Today's target is a DUF370 domain-containing protein from Eubacteriales.

Target sequence: MILHIGAREMVFLKDIVAIIRYEGLSQSKDGKSYLGELKAQNHLVDISGGRPSSLVVLKDGRCYLSAISAPTLLHRYEEGGLLDGDEQL

Starting binder, a nanobody, numbered like the target straight along its chain: QVQLQESGGGLVQAGGSLRLSCAASGRLSSSSVAGWYRQAPGKERELVATIYNPLLTEYADSVRGRFTIARDNAKNTVYLQMNSLNPEDTAVYYCNARQPSGSPGKYDEYWGQGTQVTVSS

In silico complex, binder last:
Amino acid sequence: MILHIGAREMVFLKDIVAIIRYEGLSQSKDGKSYLGELKAQNHLVDISGGRPSSLVVLKDGRCYLSAISAPTLLHRYEEGGLLDGDEQL
Amino acid sequence: QVQLQESGGGLVQAGGSLRLSCAASGRLSSSSVAGWYRQAPGKERELVATIYNPLLTEYADSVRGRFTIARDNAKNTVYLQMNSLNPEDTAVYYCNARQPSGSPGKYDEYWGQGTQVTVSS
Repeated sequence: MILHIGAREMVFLKDIVAIIRYEGLSQSKDGKSYLGELKAQNHLVDISGGRPSSLVVLKDGRCYLSAISAPTLLHRYEEGGLLDGDEQL
Repeated sequence: QVQLQESGGGLVQAGGSLRLSCAASGRLSSSSVAGWYRQAPGKERELVATIYNPLLTEYADSVRGRFTIARDNAKNTVYLQMNSLNPEDTAVYYCNARQPSGSPGKYDEYWGQGTQVTVSS
């Protein structure tokens, strides 16, 4: 099962821990430091095109920064996403 | 190379509290994923709590509402506050940390040696 997260990027549902609002992290000192460290370590894949809306958090600690809103991605997640290599959409 | 050292375990009566600490030596990124596991005699090791970032924590159902994981990046230390302890919480508690390495999905993982928590009735 995979989730489309924007910019033709897809992530396996089993690897996703959470989908959270970007504003929840960007507005605090600790959140800014966390995001900065992710970038410094090359563990943040920014696909937002300069308009970040959500952060997709993976089990290994890597994140994707998406322009798609957290409610929209969460809705897609709750609908079960797409199967891996899905021929039966 | 990262080494983790737990402290704060001990003997406590039911209903009591303990605070476990896990100090990291070496370079552990503040974006790493940290957590606590426990293993009671005769049982498999189980997840107790994980902290992914300042807004995202995860708890086992058996400890939710009683335990709180926290992280102090300035001290390179992870804490587990354990309240309302009962004898079923008796176990060796292990600190864990992981951070991505190399290819996606690969990570380095570190374990402490464990600290004993014993809850008497």

Every structure and every binding outcome here is computed; nothing has been measured at the bench.

We open round one in the binder's third loop, CDR3, with S103M. In the starting design, the backbone of S103 hydrogen-bonds to the target's R62, which sits on a strand. The substitution replaces a small polar side chain with a long, greasy one. M103 is predicted to bind worse, so the starting design remains the baseline. The model doesn't settle on a reliable placement for the methionine, so we can't say what it touches. A plausible reading is that the extra bulk is hard to fit where a small residue sat.

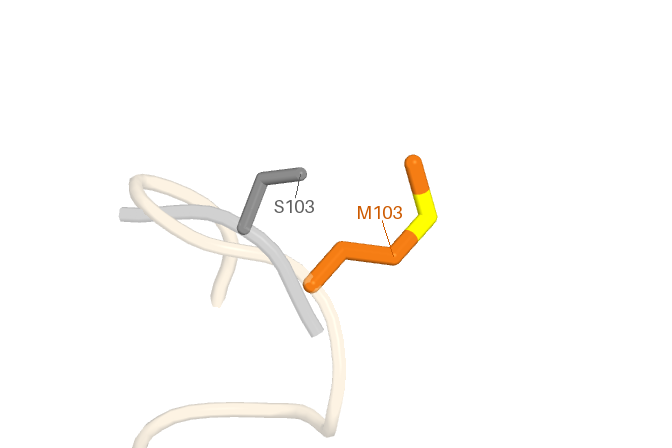
S103M in close-up, old side chain gray and new one orange, with no target residue (these would be blue) close enough to be drawn. Each close-up shows one of several predicted models, with close polar atoms joined by dashes; some don't hold up in repeat predictions, and the text doesn't count them.

Round two moves one residue along the same loop, to P104Q. The proline makes only marginal contact with the target's D60 and R62. Glutamine is longer, flexible and polar. Would the extra reach help? The prediction is a draw: Q104 comes out about level with the baseline, which we keep. The modelled glutamine does find new partners, resting against L58 and hydrogen-bonding to Y64, both on the target. Those contacts bring no visible gain, and the model doesn't tell us what offsets them.

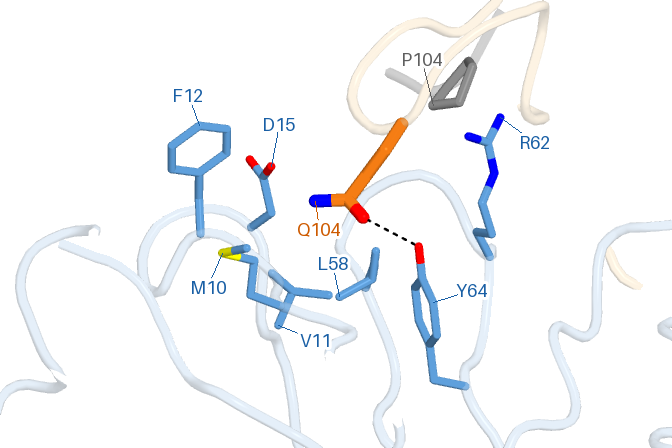
P104Q in close-up, with target residues including L58, R62 and Y64 drawn.

For round three we cross to the first loop, CDR1, and try S29D. S29 hydrogen-bonds to the target's E37, a helix residue. Aspartate is still small, but it carries a negative charge. Its predicted binding is about the same as the baseline's, so nothing is carried forward. D29 now lies against E37, acid beside acid, while the binder's N53 picks up a hydrogen bond to the target's Y34. Perhaps the repulsion between like charges cancels whatever the new contact brings.

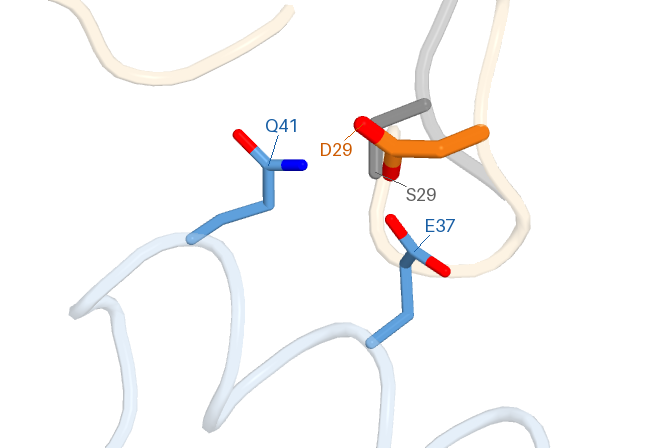
S29D in close-up, with the target's E37 and Q41 drawn.

Round four returns to CDR3 with G105D. The glycine has no side chain to offer, but its backbone hydrogen-bonds to the target's D60, in a loop. The substitution puts a negatively charged side chain at that spot. D105 is predicted to bind worse, and the baseline stands. No trustworthy position emerges for the aspartate. Since the neighbor on the target is itself an acid, charge repulsion is a likely contributor.

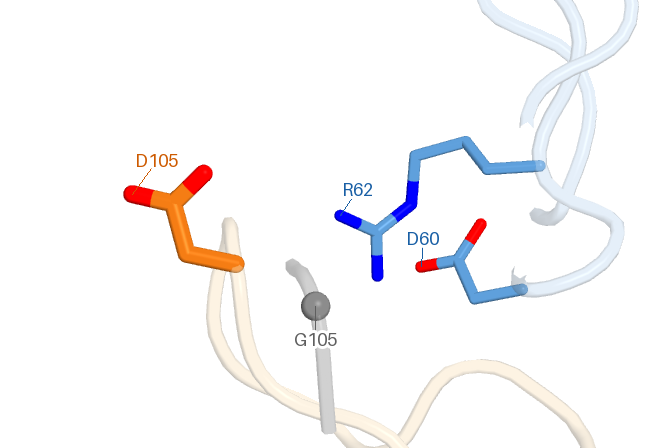
G105D in close-up, with the target's D60 and R62 drawn.

In round five we go back to position 104, this time with P104A. We are again replacing a proline that only grazes the target's D60 and R62, but now with something smaller rather than longer. Alanine is predicted to bind worse, unlike glutamine at the same position, and it is set aside. Its pose is too uncertain to interpret. Alanine offers less surface than either proline or glutamine, which may be part of the answer.

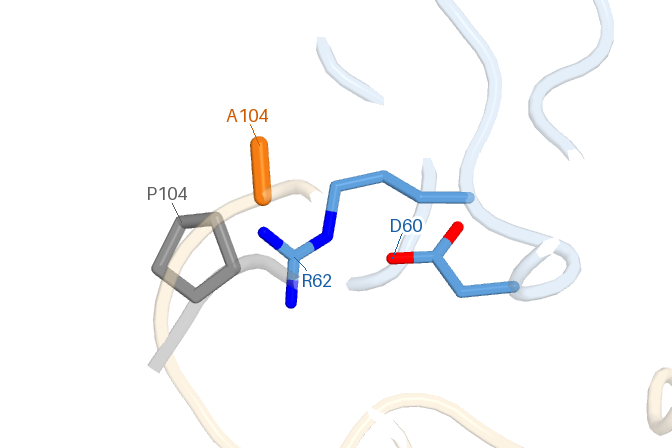
P104A in close-up, with the target's D60 and R62 drawn.

Round six is S30Q, in CDR1. S30 comes only just within reach of the target's E37. Glutamine keeps the polarity and adds length, so on paper it could hydrogen-bond to that glutamate. The model disagrees: Q30 is predicted to bind worse, and S30 stays in the baseline. The new side chain has no dependable placement, so there are no contacts to discuss. The added size may simply be awkward here, since polarity is kept.

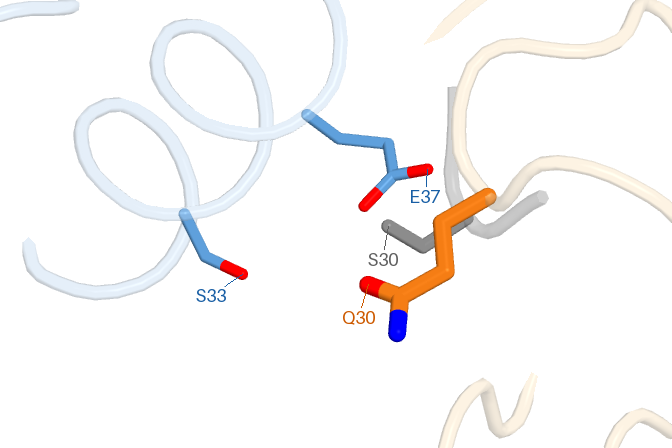
S30Q in close-up, with the target's S33 and E37 drawn.

Round seven tests Y107F, near the end of CDR3. Y107 has slight contact with the target's D60. The substitution keeps the aromatic ring and removes only the hydroxyl group. Even so, F107 is predicted to bind worse, and the tyrosine is retained. The phenylalanine isn't placed with confidence. What we can say is that the ring alone doesn't preserve the predicted binding, which hints that the polar hydroxyl matters near this acidic residue.

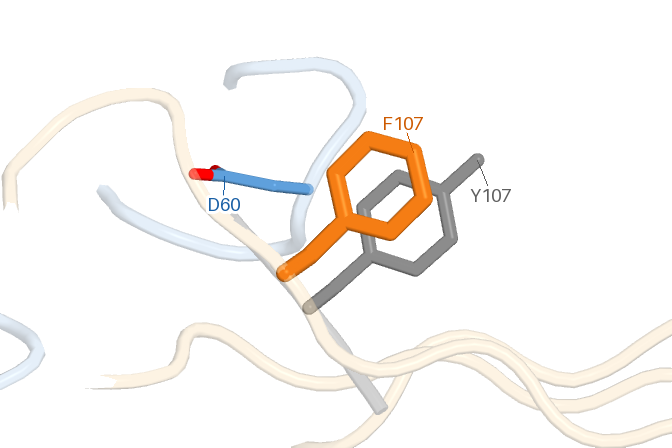
Y107F in close-up, with the target's D60 drawn.

Round eight brings us to the second loop, CDR2, with Y52I. Y52 lies against the target's V17. Isoleucine gives up the ring and the hydroxyl for a smaller, branched, purely hydrophobic side chain. I52 is predicted to bind better, and Y52I joins the baseline from here on. In the new model I52 rests on the target's Y34 instead of V17. CDR1 rearranges too: S29 trades its hydrogen bond to E37 for one to Q41, S30 gains hydrogen bonds to both E37 and Q41, and S31 gives up its packing against Y34 and E37. The likely reason is that a less bulky hydrophobic residue suits this spot better, though the shifts in CDR1 may matter just as much.

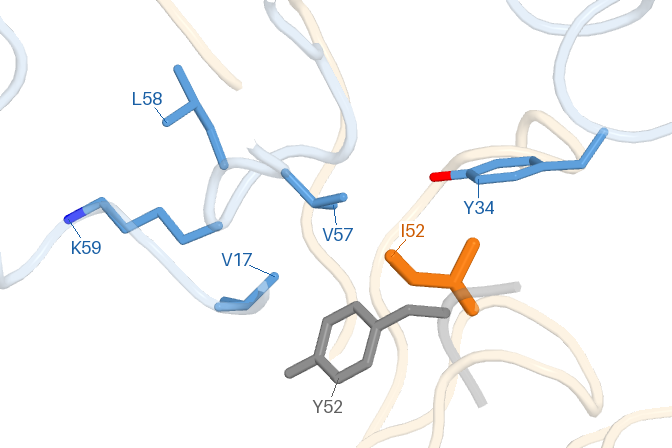
Y52I in close-up, with target residues including V17, Y34 and V57 drawn.

With I52 in place, round nine changes its neighbor: N53H. In this baseline N53 has little more than a glancing contact with the target's Y34. Histidine is larger and brings an aromatic ring, next to a tyrosine on the target. H53 is predicted to bind far worse, and the asparagine stays. Yet the modelled contacts look richer: H53 lies against D30 and Y34, and the binder's I52 gains contact with V57. So the contacts don't explain this result, and it's a useful warning that more touching need not mean better predicted binding.

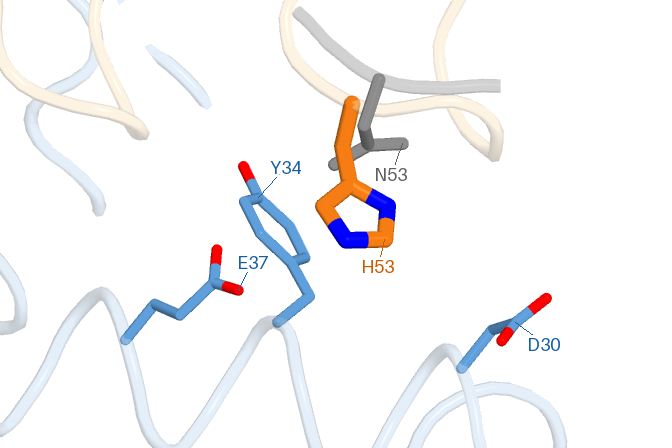
N53H in close-up, with the target's D30, Y34 and E37 drawn.

Round ten is P100I, in CDR3. P100 sits against the target's H43, D60 and R62, a substantial contact. Isoleucine is also hydrophobic, but it is bulkier and lacks proline's rigid ring. It is predicted to bind far worse, so P100 is kept. The model gives no clear position for I100. Hydrophobicity alone evidently isn't enough here; proline's compact, rigid shape is probably part of what counts.

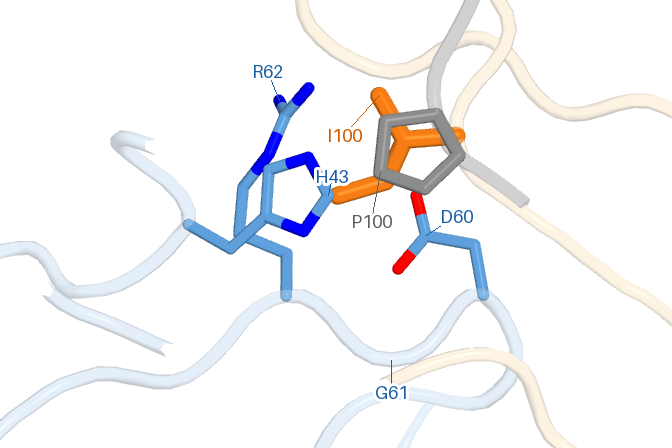
P100I in close-up, with the target's H43, D60, G61 and R62 drawn.

In round eleven we revisit position 29 with S29E. Since Y52I, S29 has been hydrogen-bonding to the target's Q41. Glutamate carries the same charge as the aspartate we tried earlier, on a longer side chain. E29 is predicted to bind better, and the baseline now holds both Y52I and S29E. The glutamate rests against Q41 and H43 and hydrogen-bonds to H43. Nearby, S31 gains a backbone hydrogen bond to Q41 and loses its own hydrogen bond to H43. The extra length probably lets the acid reach the polar Q41 and H43. The aspartate was tested before Y52I, though, so the two acids haven't been compared on equal terms.

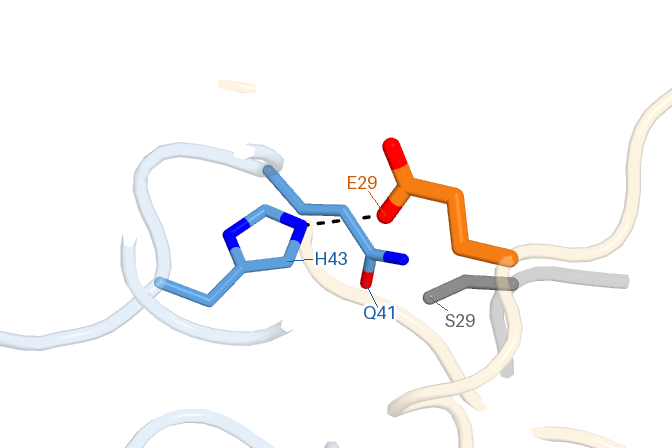
S29E in close-up, with the target's Q41 and H43 drawn.

Round twelve repeats N53H, now on the updated baseline. N53 still has only a faint contact with the target's Y34. Does the new glutamate in CDR1 change how histidine fares? It doesn't: H53 is again predicted to bind far worse, and N53 remains. As before, the histidine lies against the target's D30 and Y34, and as before those contacts give no reason for so large a loss. The preference for asparagine over histidine holds in both settings.

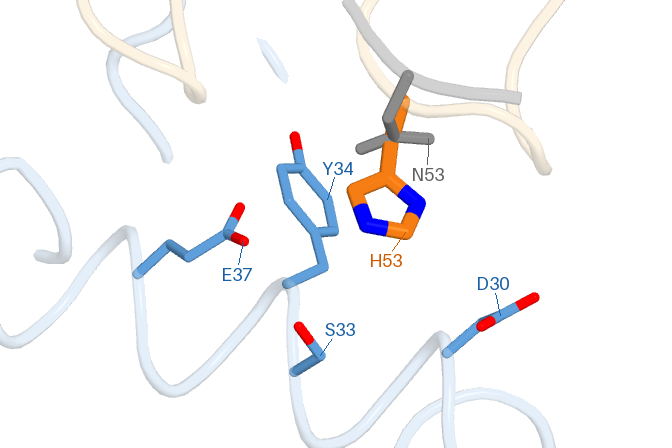
N53H on the updated baseline in close-up, with the target's D30, S33, Y34 and E37 drawn.

Round thirteen is K106S, in CDR3. K106 is at the fringe of the interface, in slight contact with the target's D60 and R62. Serine removes both the length and the positive charge. The predicted binding is about the same, and we keep the lysine. S106 has the same slight contact with the same residues. The simplest inference is that this side chain contributes little, and that its charge isn't doing much for the interface.

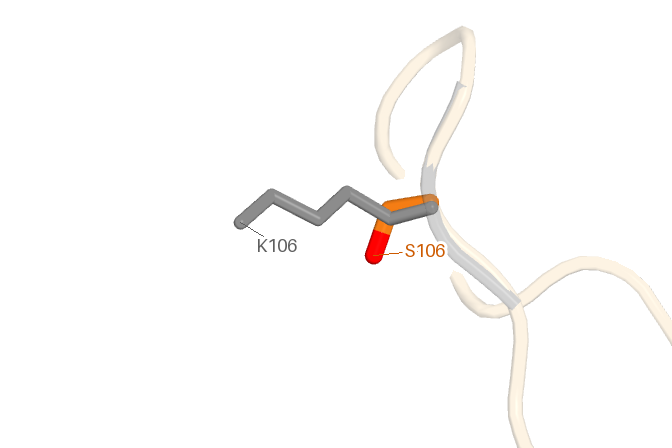
K106S in close-up, with no target residue close enough to be drawn.

Round fourteen puts P100I to the test again, with E29 now present. P100 still rests on the target's H43, D60 and R62. Isoleucine is once more predicted to bind far worse, and the baseline is unchanged. I100 again lacks a reliable pose. H43 is now also a partner of E29, but that doesn't make the isoleucine any more acceptable. The earlier inference stands: proline's shape seems hard to replace with a flexible hydrophobic side chain.

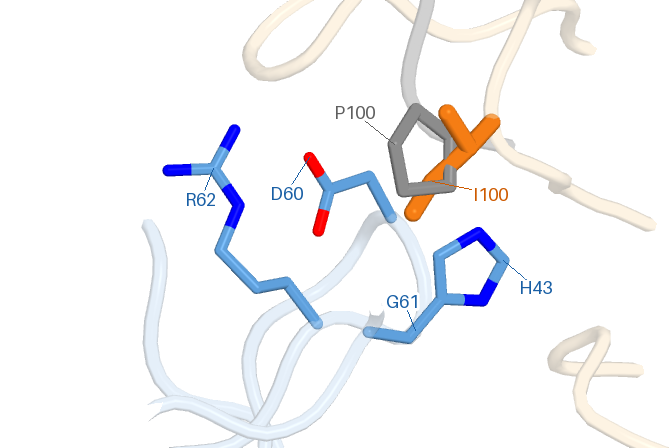
P100I on the updated baseline in close-up, with the target's H43, D60, G61 and R62 drawn.

Round fifteen takes us back to position 52 with I52F. I52 lies against the target's Y34. Phenylalanine stays hydrophobic but restores an aromatic ring, much like the original tyrosine without its hydroxyl. F52 is predicted to bind far worse, so I52 stays. The model can't place the phenylalanine convincingly. Taken with the gain from Y52I, this suggests that a bulky ring is the problem at this position, with or without a hydroxyl.

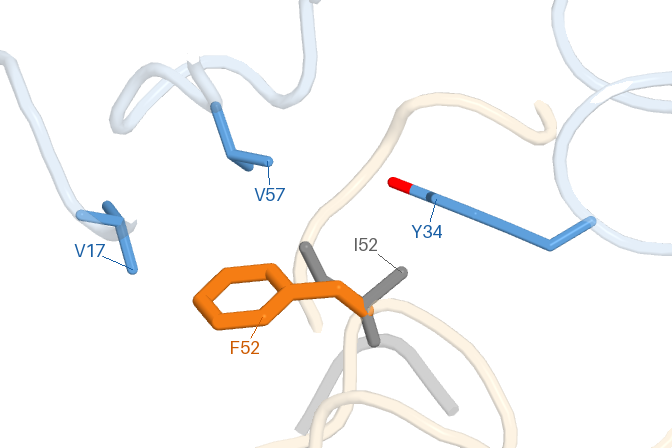
I52F in close-up, with the target's V17, Y34 and V57 drawn.

Round sixteen looks at another CDR2 residue, with L55Q. L55 packs against the target's D30, on a helix. Glutamine is similar in length but polar. It is predicted to bind far worse, and the leucine holds its place. No firm contacts can be read for Q55. The likely cost is the loss of a hydrophobic side chain, even though the residue it leans on is an acid.

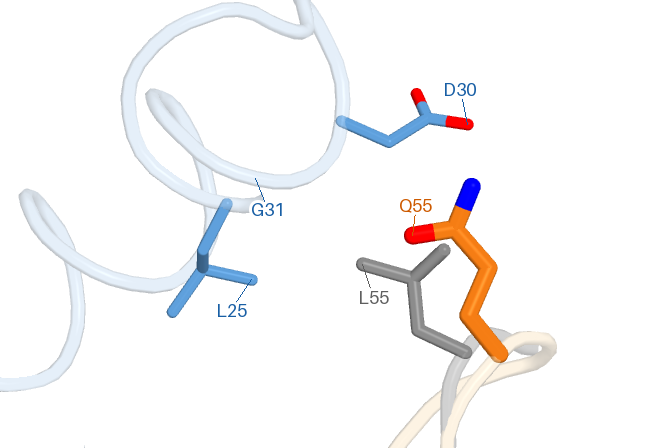
L55Q laid onto the earlier design's pose, with the target's L25, D30 and G31 drawn.

Round seventeen is S31I, in CDR1. S31 hydrogen-bonds to the target's Q41 through both its backbone and its side chain. Isoleucine is larger and has no polar group in its side chain. I31 is predicted to bind far worse, and the serine stays. Its placement is unclear, so we can't tell whether the backbone bond survives. The side chain's hydrogen bond, however, cannot, and that loss is a reasonable part of the explanation.

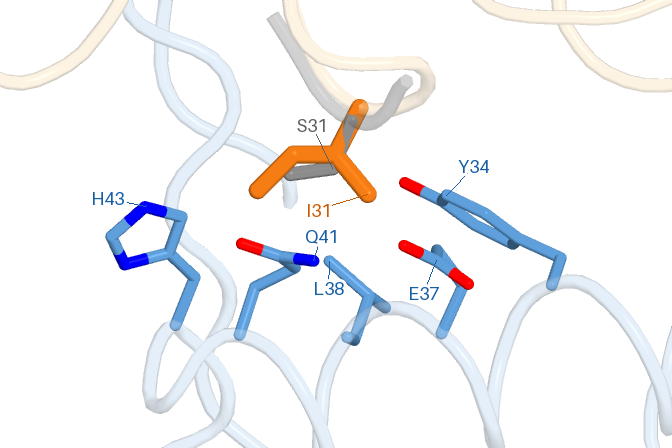
S31I in close-up, with target residues including Y34, E37, Q41 and H43 drawn.

Round eighteen returns to position 55 with L55V. The leucine is still against the target's D30. Valine is hydrophobic too, just shorter. It is predicted to bind far worse, and L55 is kept. V55 has no well-defined pose. Since the polar glutamine and the shorter valine both fail in the predictions, the position seems to need leucine's length as well as its hydrophobic character.

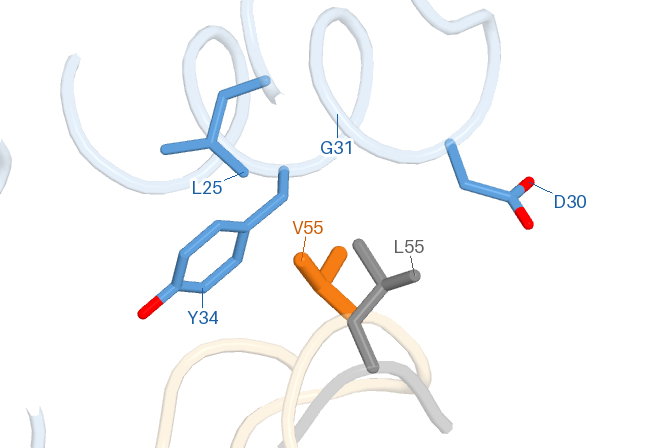
L55V in close-up, with the target's L25, D30, G31 and Y34 drawn.

That leaves the baseline with Y52I and S29E as the best design overall. It is predicted to bind far better than the starting design, and the model has moderate confidence in its interface.

Final binder sequence: QVQLQESGGGLVQAGGSLRLSCAASGRLESSSVAGWYRQAPGKERELVATIINPLLTEYADSVRGRFTIARDNAKNTVYLQMNSLNPEDTAVYYCNARQPSGSPGKYDEYWGQGTQVTVSS

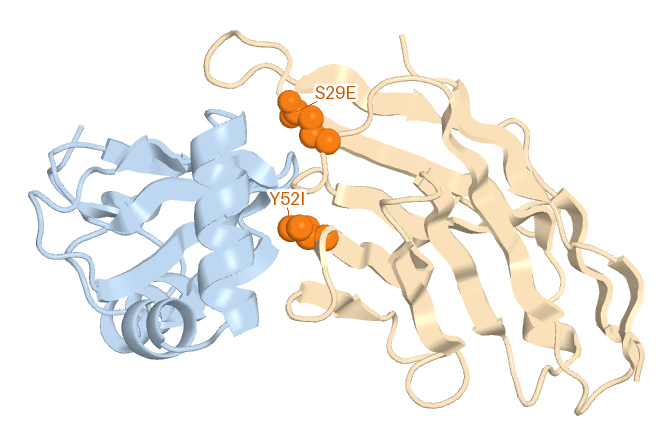
The whole final complex, target pale blue and binder pale orange, with the side chains that differ from the start, I52 and E29, as orange spheres.

So what does this target want from a binder? The predictions favor a polar CDR1 facing the target's E37, Q41 and H43. At 29, a glutamate long enough to reach Q41 and H43 does well; the shorter aspartate gave no gain, though on the earlier baseline. At 30 and 31, keep serine: glutamine at 30 and isoleucine at 31 both lose ground.

In CDR2, the predictions favor compact hydrophobic side chains against the helix that carries D30 and Y34. Use isoleucine at 52 and avoid aromatic rings there. Keep leucine at 55, where neither a polar nor a shorter replacement serves. Keep asparagine at 53, and don't be tempted by histidine's extra contacts.

In CDR3, hold on to P100 against H43, D60 and R62. S103 and G105 meet the target through their backbones, so keep them small, and avoid placing an acid at 105, near D60. Keep the tyrosine at 107. Position 104 accepts proline or glutamine but not alanine, and position 106 accepts lysine or serine, so these are the places with some freedom.

Finally, R98 hydrogen-bonds to the backbone of the target's K59, and L56 rests on I20 and Y34. Neither was varied, so their importance is suggested only by their modelled contacts. Leaving them alone is the cautious choice.